The target is a HutD family protein from Enterobacterales; the chain used here may be one domain of it.

Target sequence: MMHLYQLHDLPVSRWRNGGGETREIVRFPGGEDAFGWRASIATIAASGPFSSFPGADRVITLLQGDGVELEFAGKPPHALRVNRPLRFAGEESVYARLSGAPSLDFNIMTARDRFNADVCVTDGAQRAESGVAWIIAGQWRTAGKRLTAGQGVWWLSNGEAIVPQSSDALMLFTRITARHHVCPDAARSNG

Starting binder, a 65-residue minibinder and the first template: DKSREAFEKIAAALFKKHGLDIKSKDEENFAEFLDLLYEKFKRENPALYRELRKFVFELREEEAQ

This is the structural model for those sequences.
């Protein structure tokens, strides 16, 4: 089932340090503190460290704003560019340096041993069994519903096609795939 | 204008070659046509890709009225 959402209807969680806020879109499994994967939109309003998420993979995509630079310990700093996904490990020591207005950032987190996320910005039709999309520009259609900028859709299974309806259509599309744990042949020692 | 005529010829040739119909209400048929434009032009001539994509959506809107 395709679940529509829009930014200003999402619940707000303000950061303890006052440096921003997070609006959760979806987490799977739902209704639990621990998650297999999670999508959210955050505002970075001041420079500061990111929380650590051991065992998670992350993808951050700047939606709005300029002057956001991520500083990774032992690595060159990385300036975020609008609509360009950046993947990093949740264990990394990351400091966000903000030199401009508060940003708007789309975040995907996956439990590394359970799920993978492929995140892209695209103007073409997309379909995935499980995922989340954010409309950046133009008109889109999915499941008989119309979507415009500032809206999105998430689904846990049996995803329907998300199709552009205007020449300026652009979306941030996330494909979630489950990782399968294959038991090694060591479990077959009794043969 | 003259640019429109050129775009119409390119689009008509692609429709004919691939058996696609821009007037179709089938969303997957239209998505296939857009994928064809992407394959043929996006990497090698992104300016033409943008113009053809814009023209194709304009034509579809005209036919929907």
């Amino acid at each position: 089932m395709m679940h529509l959402y829009q930014l200003h209807d999402l619940p707000v969680s303000r950061w303890r340090n006052g440096g921003g806020e997070t609006r959760e879109i979806v987490r799977f499994p739902g209704g639990e503190d621990a998650f297999g994967w999670r999508a959210s939109i955050a505002t970075i309003a001041a420079s500061g460290p990111f929380s650590s998420f051991p065992g998670a993979d992350r993808v951050i995509t700047l939606l709005q704003g300029d002057g956001v630079e991520l500083e990774f310990a032992g690595k060159p700093p990385h300036a975020l560019r609008v609509n360009r996904p950046l993947r990093f490990a949740g264990e990394e020591s990351v400091y966000a340096r903000l030199s401009g207005a508060p940003s708007l950032d789309f975040n995907i987190m996956t439990a590394r041993d359970r799920f993978n996320a492929d995140v892209c910005v695209t103007d073409g039709a997309q379909r995935a069994e499980s995922g989340v999309a954010w409309i950046i520009a133009g008109q889109w259609r999915t499941a008989g519903k119309r979507l415009t900028a500032g809206q999105g859709v998430w689904w846990l299974s049996n995803g329907e096609a998300i199709v552009p309806q205007s020449s300026d259509a652009l979306m941030l599309f996330t494909r979630i795939t489950a990782r399968h744990h294959v038991c090694p042949d060591a479990a077959r020692s009794n043969g | 204008d003259k640019s429109r005529e050129a775009f119409e010829k390119i689009a008509a040739a692609l429709f004919k070659k691939h058996g696609l119909d821009i007037k179709s209400k089938d969303e997957e048929n239209f998505a296939e046509f857009l994928d064809l434009l992407y394959e043929k032009f996006k990497r090698e001539n992104p300016a033409l890709y943008r113009e053809l994509r814009k023209f194709v959506f304009e034509l579809r809107e005209e036919e929907a009225q």

Everything below, structures and outcomes alike, is computed by a structure prediction model, and no experiment has tested it.

## Variant 1: F57->S

This variant replaces F57, on the binder's helix 3, with serine, and it comes out behind the template in the prediction. In the template, the F57 ring lies against the target's P164, Q165, S166 and S167, a loop stretch. With S57 the model no longer settles on a reliable placement, so no replacement contacts can be read. The likely reason is lost surface: serine is small and polar, and offers little to cover a proline. The template keeps F57.

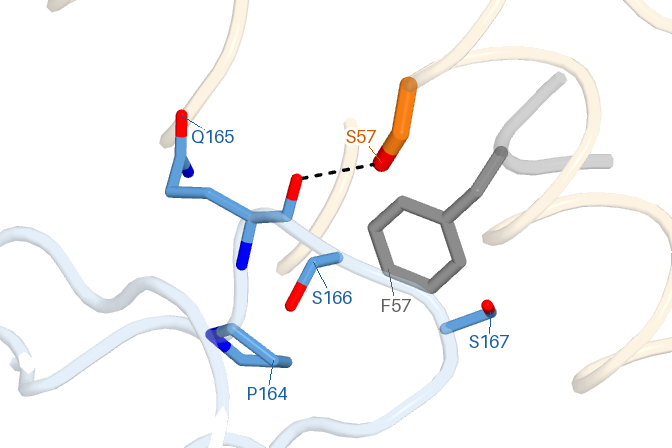
Close-up of F57->S, with the old side chain in gray, the new one in orange and the target's P164, Q165, S166 and S167 in blue. The close-ups each come from a single predicted structure, whose polar contacts are dashed; the discussion ignores those that don't recur across predictions.

## Variant 2: Y49->F and R53->H

Two helix 3 substitutions arrive together, Y49->F and R53->H, and the pair is expected to be a weaker binder than the template. Y49 hydrogen-bonds to the target's D123. R53 reaches the backbone of D123 and S167 through hydrogen bonds from its side chain, and also rests against both residues. Neither new side chain is placed with confidence. Phenylalanine lacks tyrosine's hydroxyl, and histidine is shorter than arginine and less reliably charged, so either change could plausibly cost contacts near D123. The pair doesn't show which matters more. Neither is carried forward.

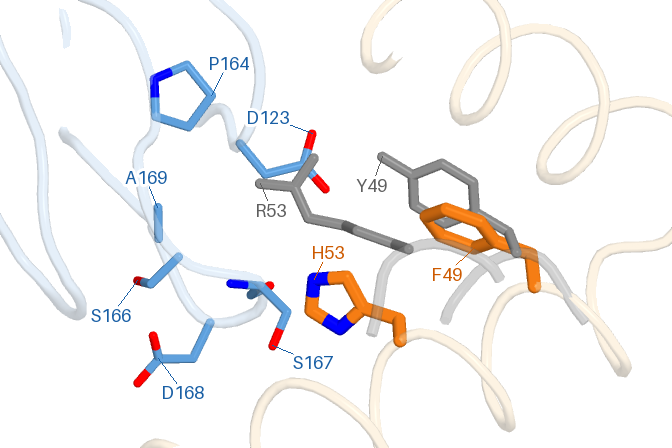
Close-up of Y49->F and R53->H, laid onto the earlier design's pose, with the target's D123, P164, S166, S167, D168 and A169.

## Variant 3: R53->Y and F57->S

Here R53->Y joins F57->S, one helical turn apart on helix 3. The modelled interface deteriorates, and the template stands. R53's hydrogen bonds to the backbone of the target's D123 and S167 can't be recovered in a trustworthy pose, nor can F57's cover over P164 to S167. F57->S already falls behind when made alone, so it may account for much of this result. Tyrosine does give up arginine's positive charge beside D123, but its own effect stays unresolved.

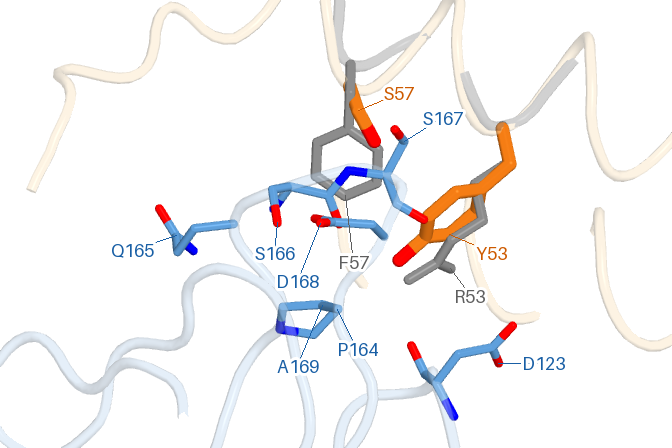
Close-up of R53->Y and F57->S, laid onto the earlier design's pose, with target residues including D123, P164, Q165, S166 and S167.

## Variant 4: F7->Y, F33->M, A47->E and R50->I

Four substitutions spread over all three helices: F7->Y on helix 1, F33->M on helix 2, and A47->E and R50->I on helix 3. Together they are predicted to be harmful, and none enters the template. None of the four original residues has a steady contact with the target, so lost contacts at these positions don't explain the result. The model also fails to place the variant dependably. An indirect effect through the binder's own fold is possible, but the contacts can't confirm it or single out one substitution.

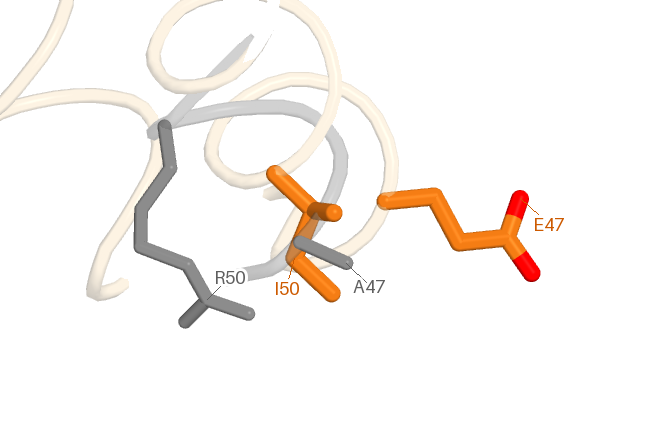
Close-up of A47->E and R50->I, laid onto the earlier design's pose, with no target residue near enough to be drawn.

## Variant 5: F57->W

F57 on helix 3 becomes tryptophan, a larger aromatic. The variant comes out behind in the prediction, and phenylalanine stays. The template's ring sits against the target's P164, Q165, S166 and S167; W57 has no dependable placement there. Since tryptophan is both aromatic and greasy, those properties alone don't seem to be enough. Its extra bulk may not suit the space that phenylalanine fills.

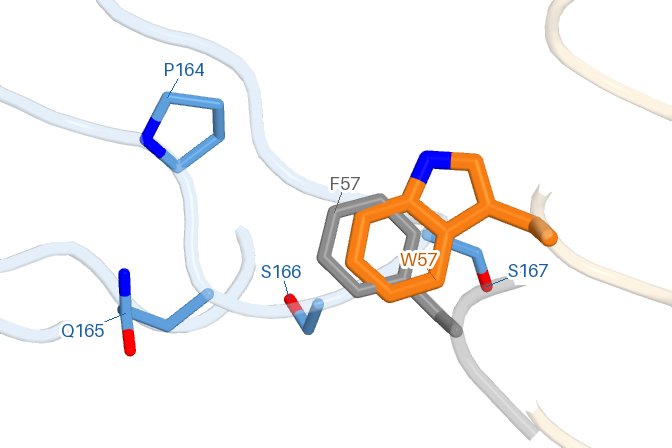
Close-up of F57->W beside the target's P164, Q165, S166 and S167.

## Variant 6: E27->M

On helix 2, E27 gives way to methionine, and the result is expected to be a weaker binder. E27 hydrogen-bonds to the target's Q165, a polar partner. Methionine is of similar length but carries no charge and can't replace that hydrogen bond in kind, which probably explains the loss. The model gives no trustworthy contacts for M27. E27 remains in the template.

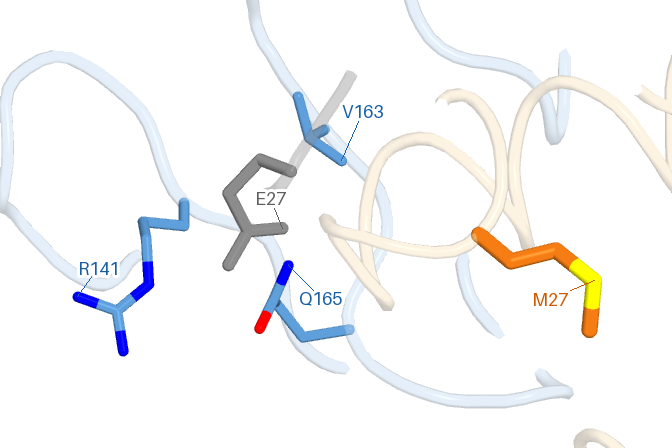
Close-up of E27->M, laid onto the earlier design's pose, with the target's R141, V163 and Q165.

## Variant 7: S3->E

S3, on helix 1, is exchanged for glutamate. The substitution is predicted to be harmless: the variant ranks level with the template, which is kept unchanged. Neither S3 nor E3 makes a steady contact with the target. Elsewhere, R53 no longer rests against the target's S167, but this shift comes with no clear change in the outcome. A position away from the interface can apparently accept a new charge without much effect.

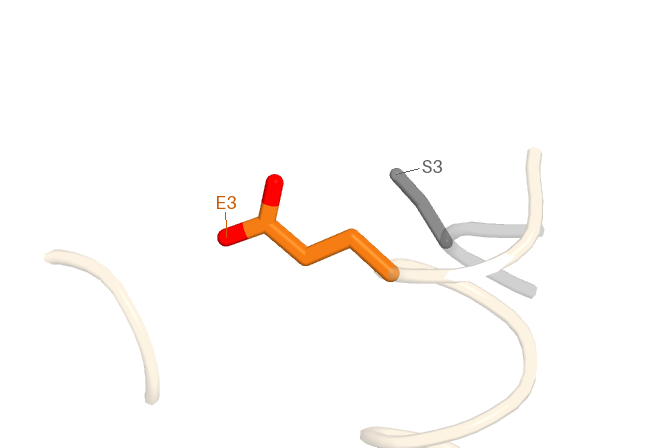
Close-up of S3->E, with the old binder laid onto the new pose and no target residue near enough to be drawn.

## Variant 8: E27->D and R53->Q

E27->D on helix 2 is paired with R53->Q on helix 3, and the modelled interface deteriorates. The template holds E27's hydrogen bond to the target's Q165 and R53's bonds to the backbone of D123 and S167. Aspartate keeps the negative charge on a shorter side chain; glutamine stays polar but loses the positive charge. Either could weaken its contact, and with no confident pose for the variant the two effects can't be separated. Both original residues stay.

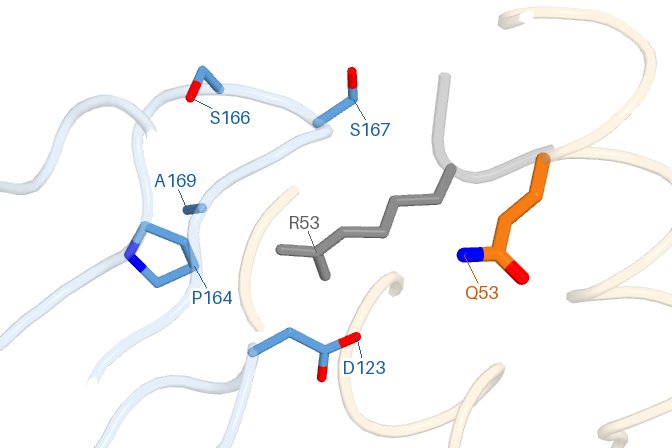
Close-up of R53->Q, laid onto the earlier design's pose, with the target's D123, P164, S166, S167 and A169.

## Variant 9: F57->V

Valine replaces F57 on helix 3, and this variant too comes out behind the template. Valine is greasy, as phenylalanine is, but smaller and without a ring. It probably covers less of the target's P164, Q165, S166 and S167, although the model offers no reliable pose in which to check. The template still carries F57.

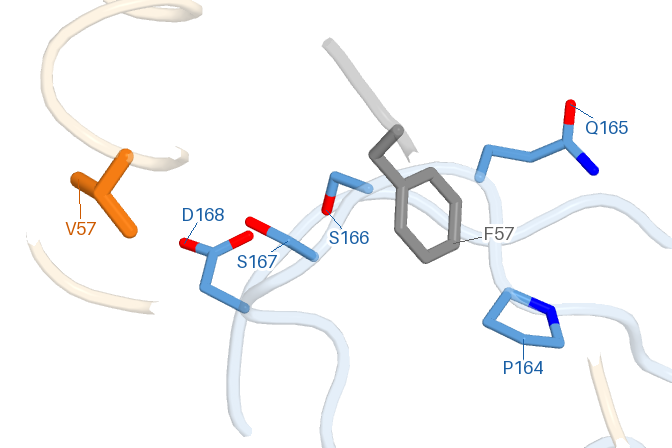
Close-up of F57->V, laid onto the earlier design's pose, with the target's P164, Q165, S166, S167 and D168.

## Variant 10: E27->R and F57->W

This variant combines E27->R on helix 2 with F57->W on helix 3. It is expected to be a weaker binder, and neither substitution is kept. F57->W falls behind on its own, so the pair can't show how much E27->R adds. Arginine does reverse the charge at a position where glutamate hydrogen-bonds to the target's Q165, with the target's positively charged R141 in the same area. That makes it a doubtful choice on simple charge grounds.

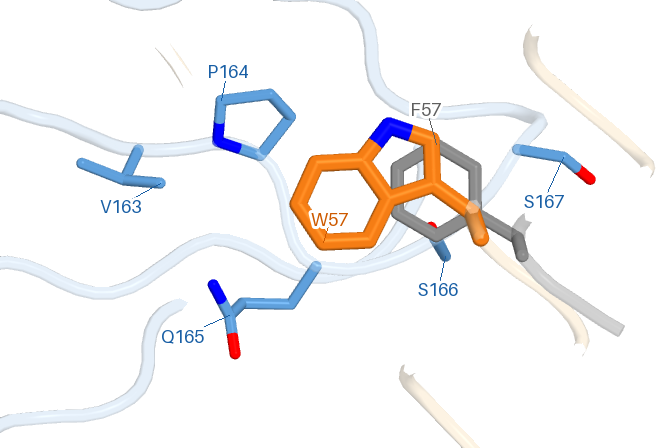
Close-up of F57->W from this pair, with the target's V163, P164, Q165, S166 and S167.

## Variant 11: Y38->Q and F57->D

Y38->Q on helix 2 comes with F57->D on helix 3, and together they are predicted to be harmful. Y38 makes only slight contact with the target's D123, whereas F57 covers P164 to S167. Putting a small, charged aspartate in place of that ring is the likelier source of trouble, but the variant doesn't isolate it. Neither new residue has a dependable pose, and the template is unchanged.

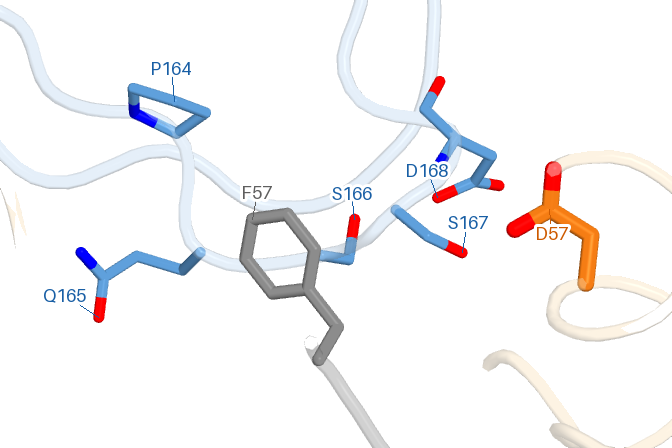
Close-up of F57->D, laid onto the earlier design's pose, with the target's P164, Q165, S166, S167 and D168.

## Variant 12: Y38->R

Y38, on helix 2, becomes arginine as a single substitution. The modelled interface improves by a wide margin, and R38 enters the template. The direct contact changes little: Y38 grazes the target's D123, and R38 lightly touches D123 and G124. A positive charge near the acidic D123 is a reasonable explanation. In the new template, E27 also forms a salt bridge with the target's R141, and R53 adds one with D123 to its existing contacts.

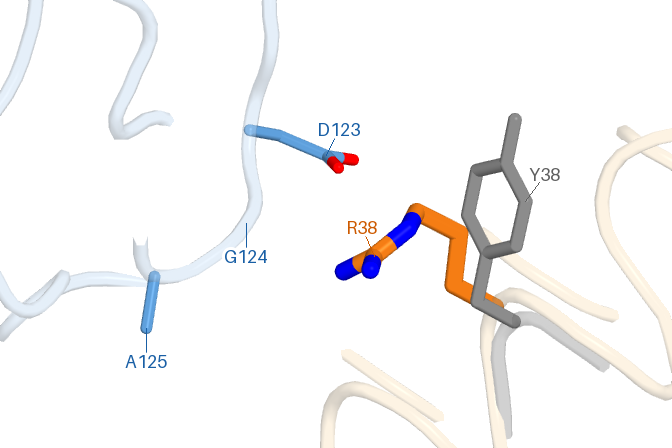
Close-up of Y38->R near the target's D123, G124 and A125.

## Variant 13: E27->Y, R38->Y, Y49->D and R53->E

Four substitutions are made on the new template: E27->Y and R38->Y on helix 2, the latter restoring the starting residue, and Y49->D and R53->E on helix 3. The variant comes out far behind. It removes E27's salt bridge with the target's R141 and R53's with D123, while placing two new acids where the template contacts the acidic D123. Charge repulsion is a plausible cause, though no single substitution can be blamed and no reliable pose is available. All four template residues stay.

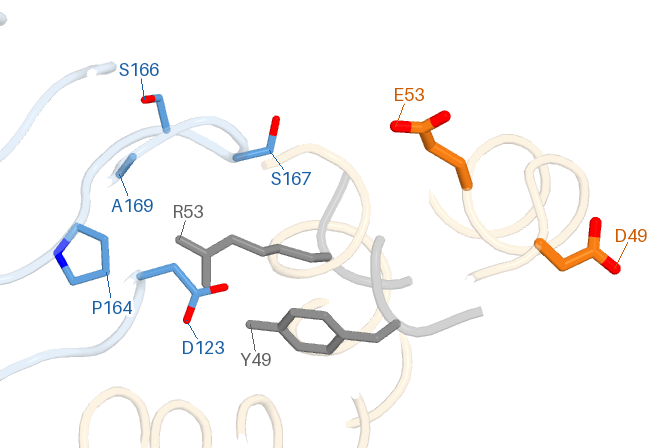
Close-up of Y49->D and R53->E, laid onto the earlier design's pose, with the target's D123, P164, S166, S167 and A169.

## Variant 14: L34->F

L34 on helix 2 is changed to phenylalanine, and the variant is expected to be a much weaker binder. L34 has only a light contact with the target's P164 in this template, so the loss of that contact hardly explains so large a drop. Phenylalanine is bulkier, and may disturb its surroundings instead; the model gives no confident placement to test this. Leucine is retained.

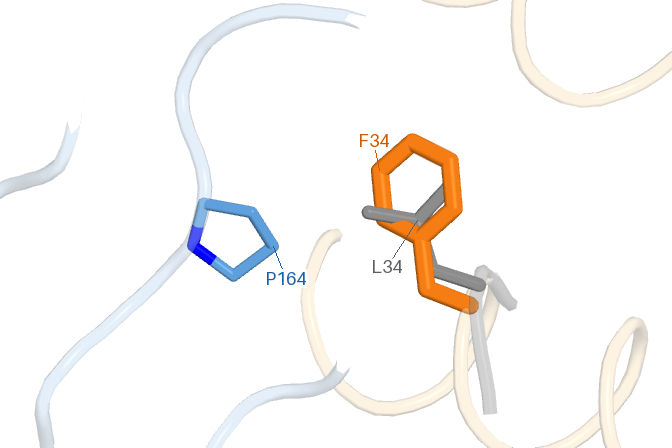
Close-up of L34->F beside the target's P164.

## Variant 15: A31->F, R38->V, R53->S and F57->N

A31->F and R38->V on helix 2 are combined with R53->S and F57->N on helix 3. The set is predicted to be strongly harmful, and the template stays put. It discards two positive charges near the target's D123, as well as the ring over P164 to S167. A31, which only brushes the target's A125 and V163, becomes a much larger residue. Any of these might contribute, and nothing here ranks them.

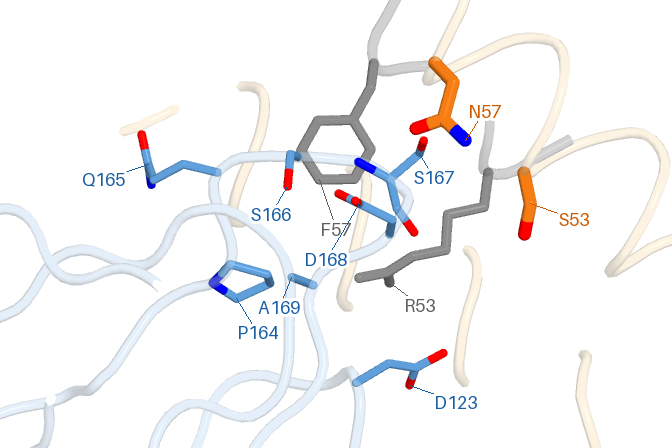
Close-up of R53->S and F57->N, laid onto the earlier design's pose, with target residues including D123, P164, Q165, S166 and S167.

## Variant 16: N29->E and A31->V

Two helix 2 substitutions, N29->E and A31->V, come out ahead in the prediction, and both join the template. Position 29 has no steady target contact before or after. At position 31, alanine's light touch on the target's A125 and V163 becomes firmer packing with valine. A modest gain in greasy surface against two nonpolar residues probably helps, but the pair leaves N29->E's share unknown.

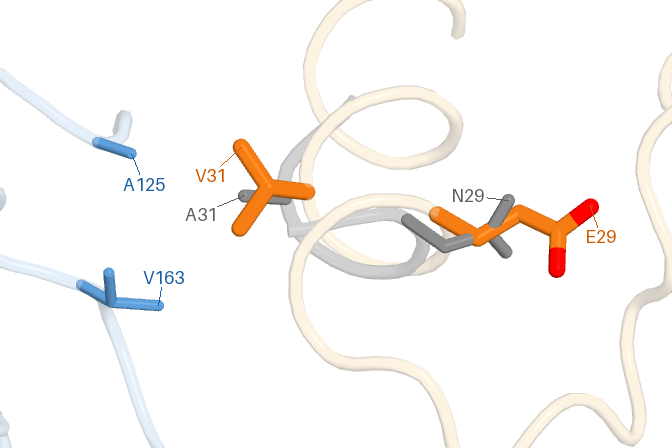
Close-up of N29->E and A31->V, with the target's A125 and V163.

## Variant 17: A64->N

Near the end of helix 3, A64 becomes asparagine. The outcome is neutral: the variant ranks about equal to the template, and A64 stays. Neither residue has a steady contact with the target, which fits the lack of any clear effect.

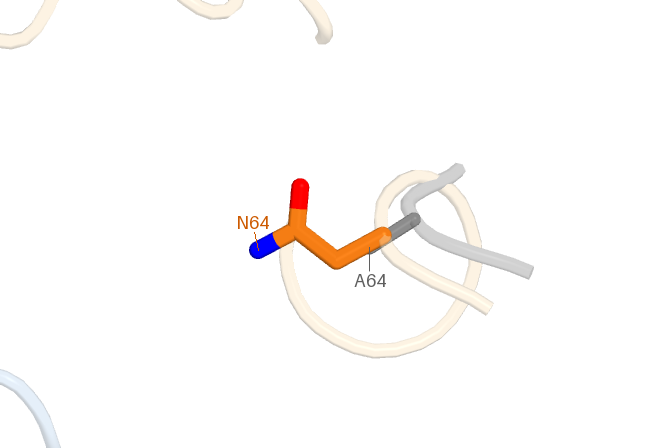
Close-up of A64->N, with no target residue near enough to be drawn.

## Variant 18: A6->E, E32->K, F33->M and L36->V

A6->E on helix 1 is joined by E32->K, F33->M and L36->V on helix 2. The modelled interface improves, and all four are carried forward. None of these positions has a steady target contact in either version, so the contacts don't explain the gain. F33->M also appears in the losing variant 4, which shows that its company matters; its own effect isn't isolated in either set.

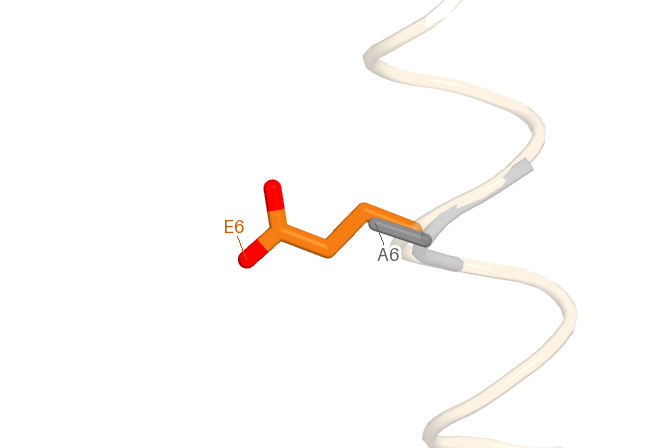
Close-up of A6->E, with no target residue near enough to be drawn.

## The best design

The last variant is the overall best, and is predicted to be a far stronger binder than the starting design. It carries Y38->R, N29->E, A31->V, A6->E, E32->K, F33->M and L36->V.

Final sequence: DKSREEFEKIAAALFKKHGLDIKSKDEEEFVKMLDVLREKFKRENPALYRELRKFVFELREEEAQ

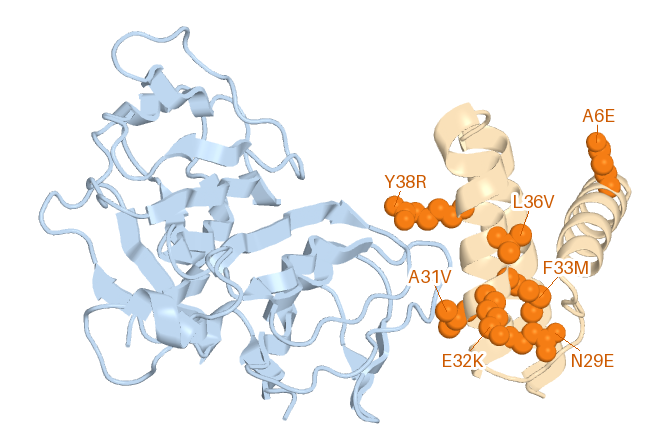
The whole final complex, with the target in pale blue, the binder in pale orange and the side chains that differ from the start as orange spheres.

## What this target wants from a binder

The predictions favor positive charge around the target's D123. In the final model, R38, K42 and R53 all form salt bridges with it, and Y49 adds a hydrogen bond and packing. Y38->R is the clearest single gain. At 53, every replacement tried (H, Y, Q, E, S) falls behind, but always alongside other substitutions, so keeping arginine is well supported rather than proven. The same caution applies to tyrosine at 49.

Position 57 favors phenylalanine against the loop from P164 to S167. Serine, valine and tryptophan each lose on their own, which suggests a need for both a ring and the right size. Asparagine and aspartate lose only in combinations.

Position 27 favors glutamate, which pairs with the target's R141 in the final model; methionine loses alone, while D, R and Y are tested only in company. Position 31 seems to suit a small greasy residue such as valine near A125, and L34 is best left alone.

The patterns to avoid are acids facing D123, small or polar residues at 57, and added bulk at 34 or 57. Away from the interface, single changes at 3 and 64 make little difference, yet grouped changes can shift the prediction either way, so they are best tested separately.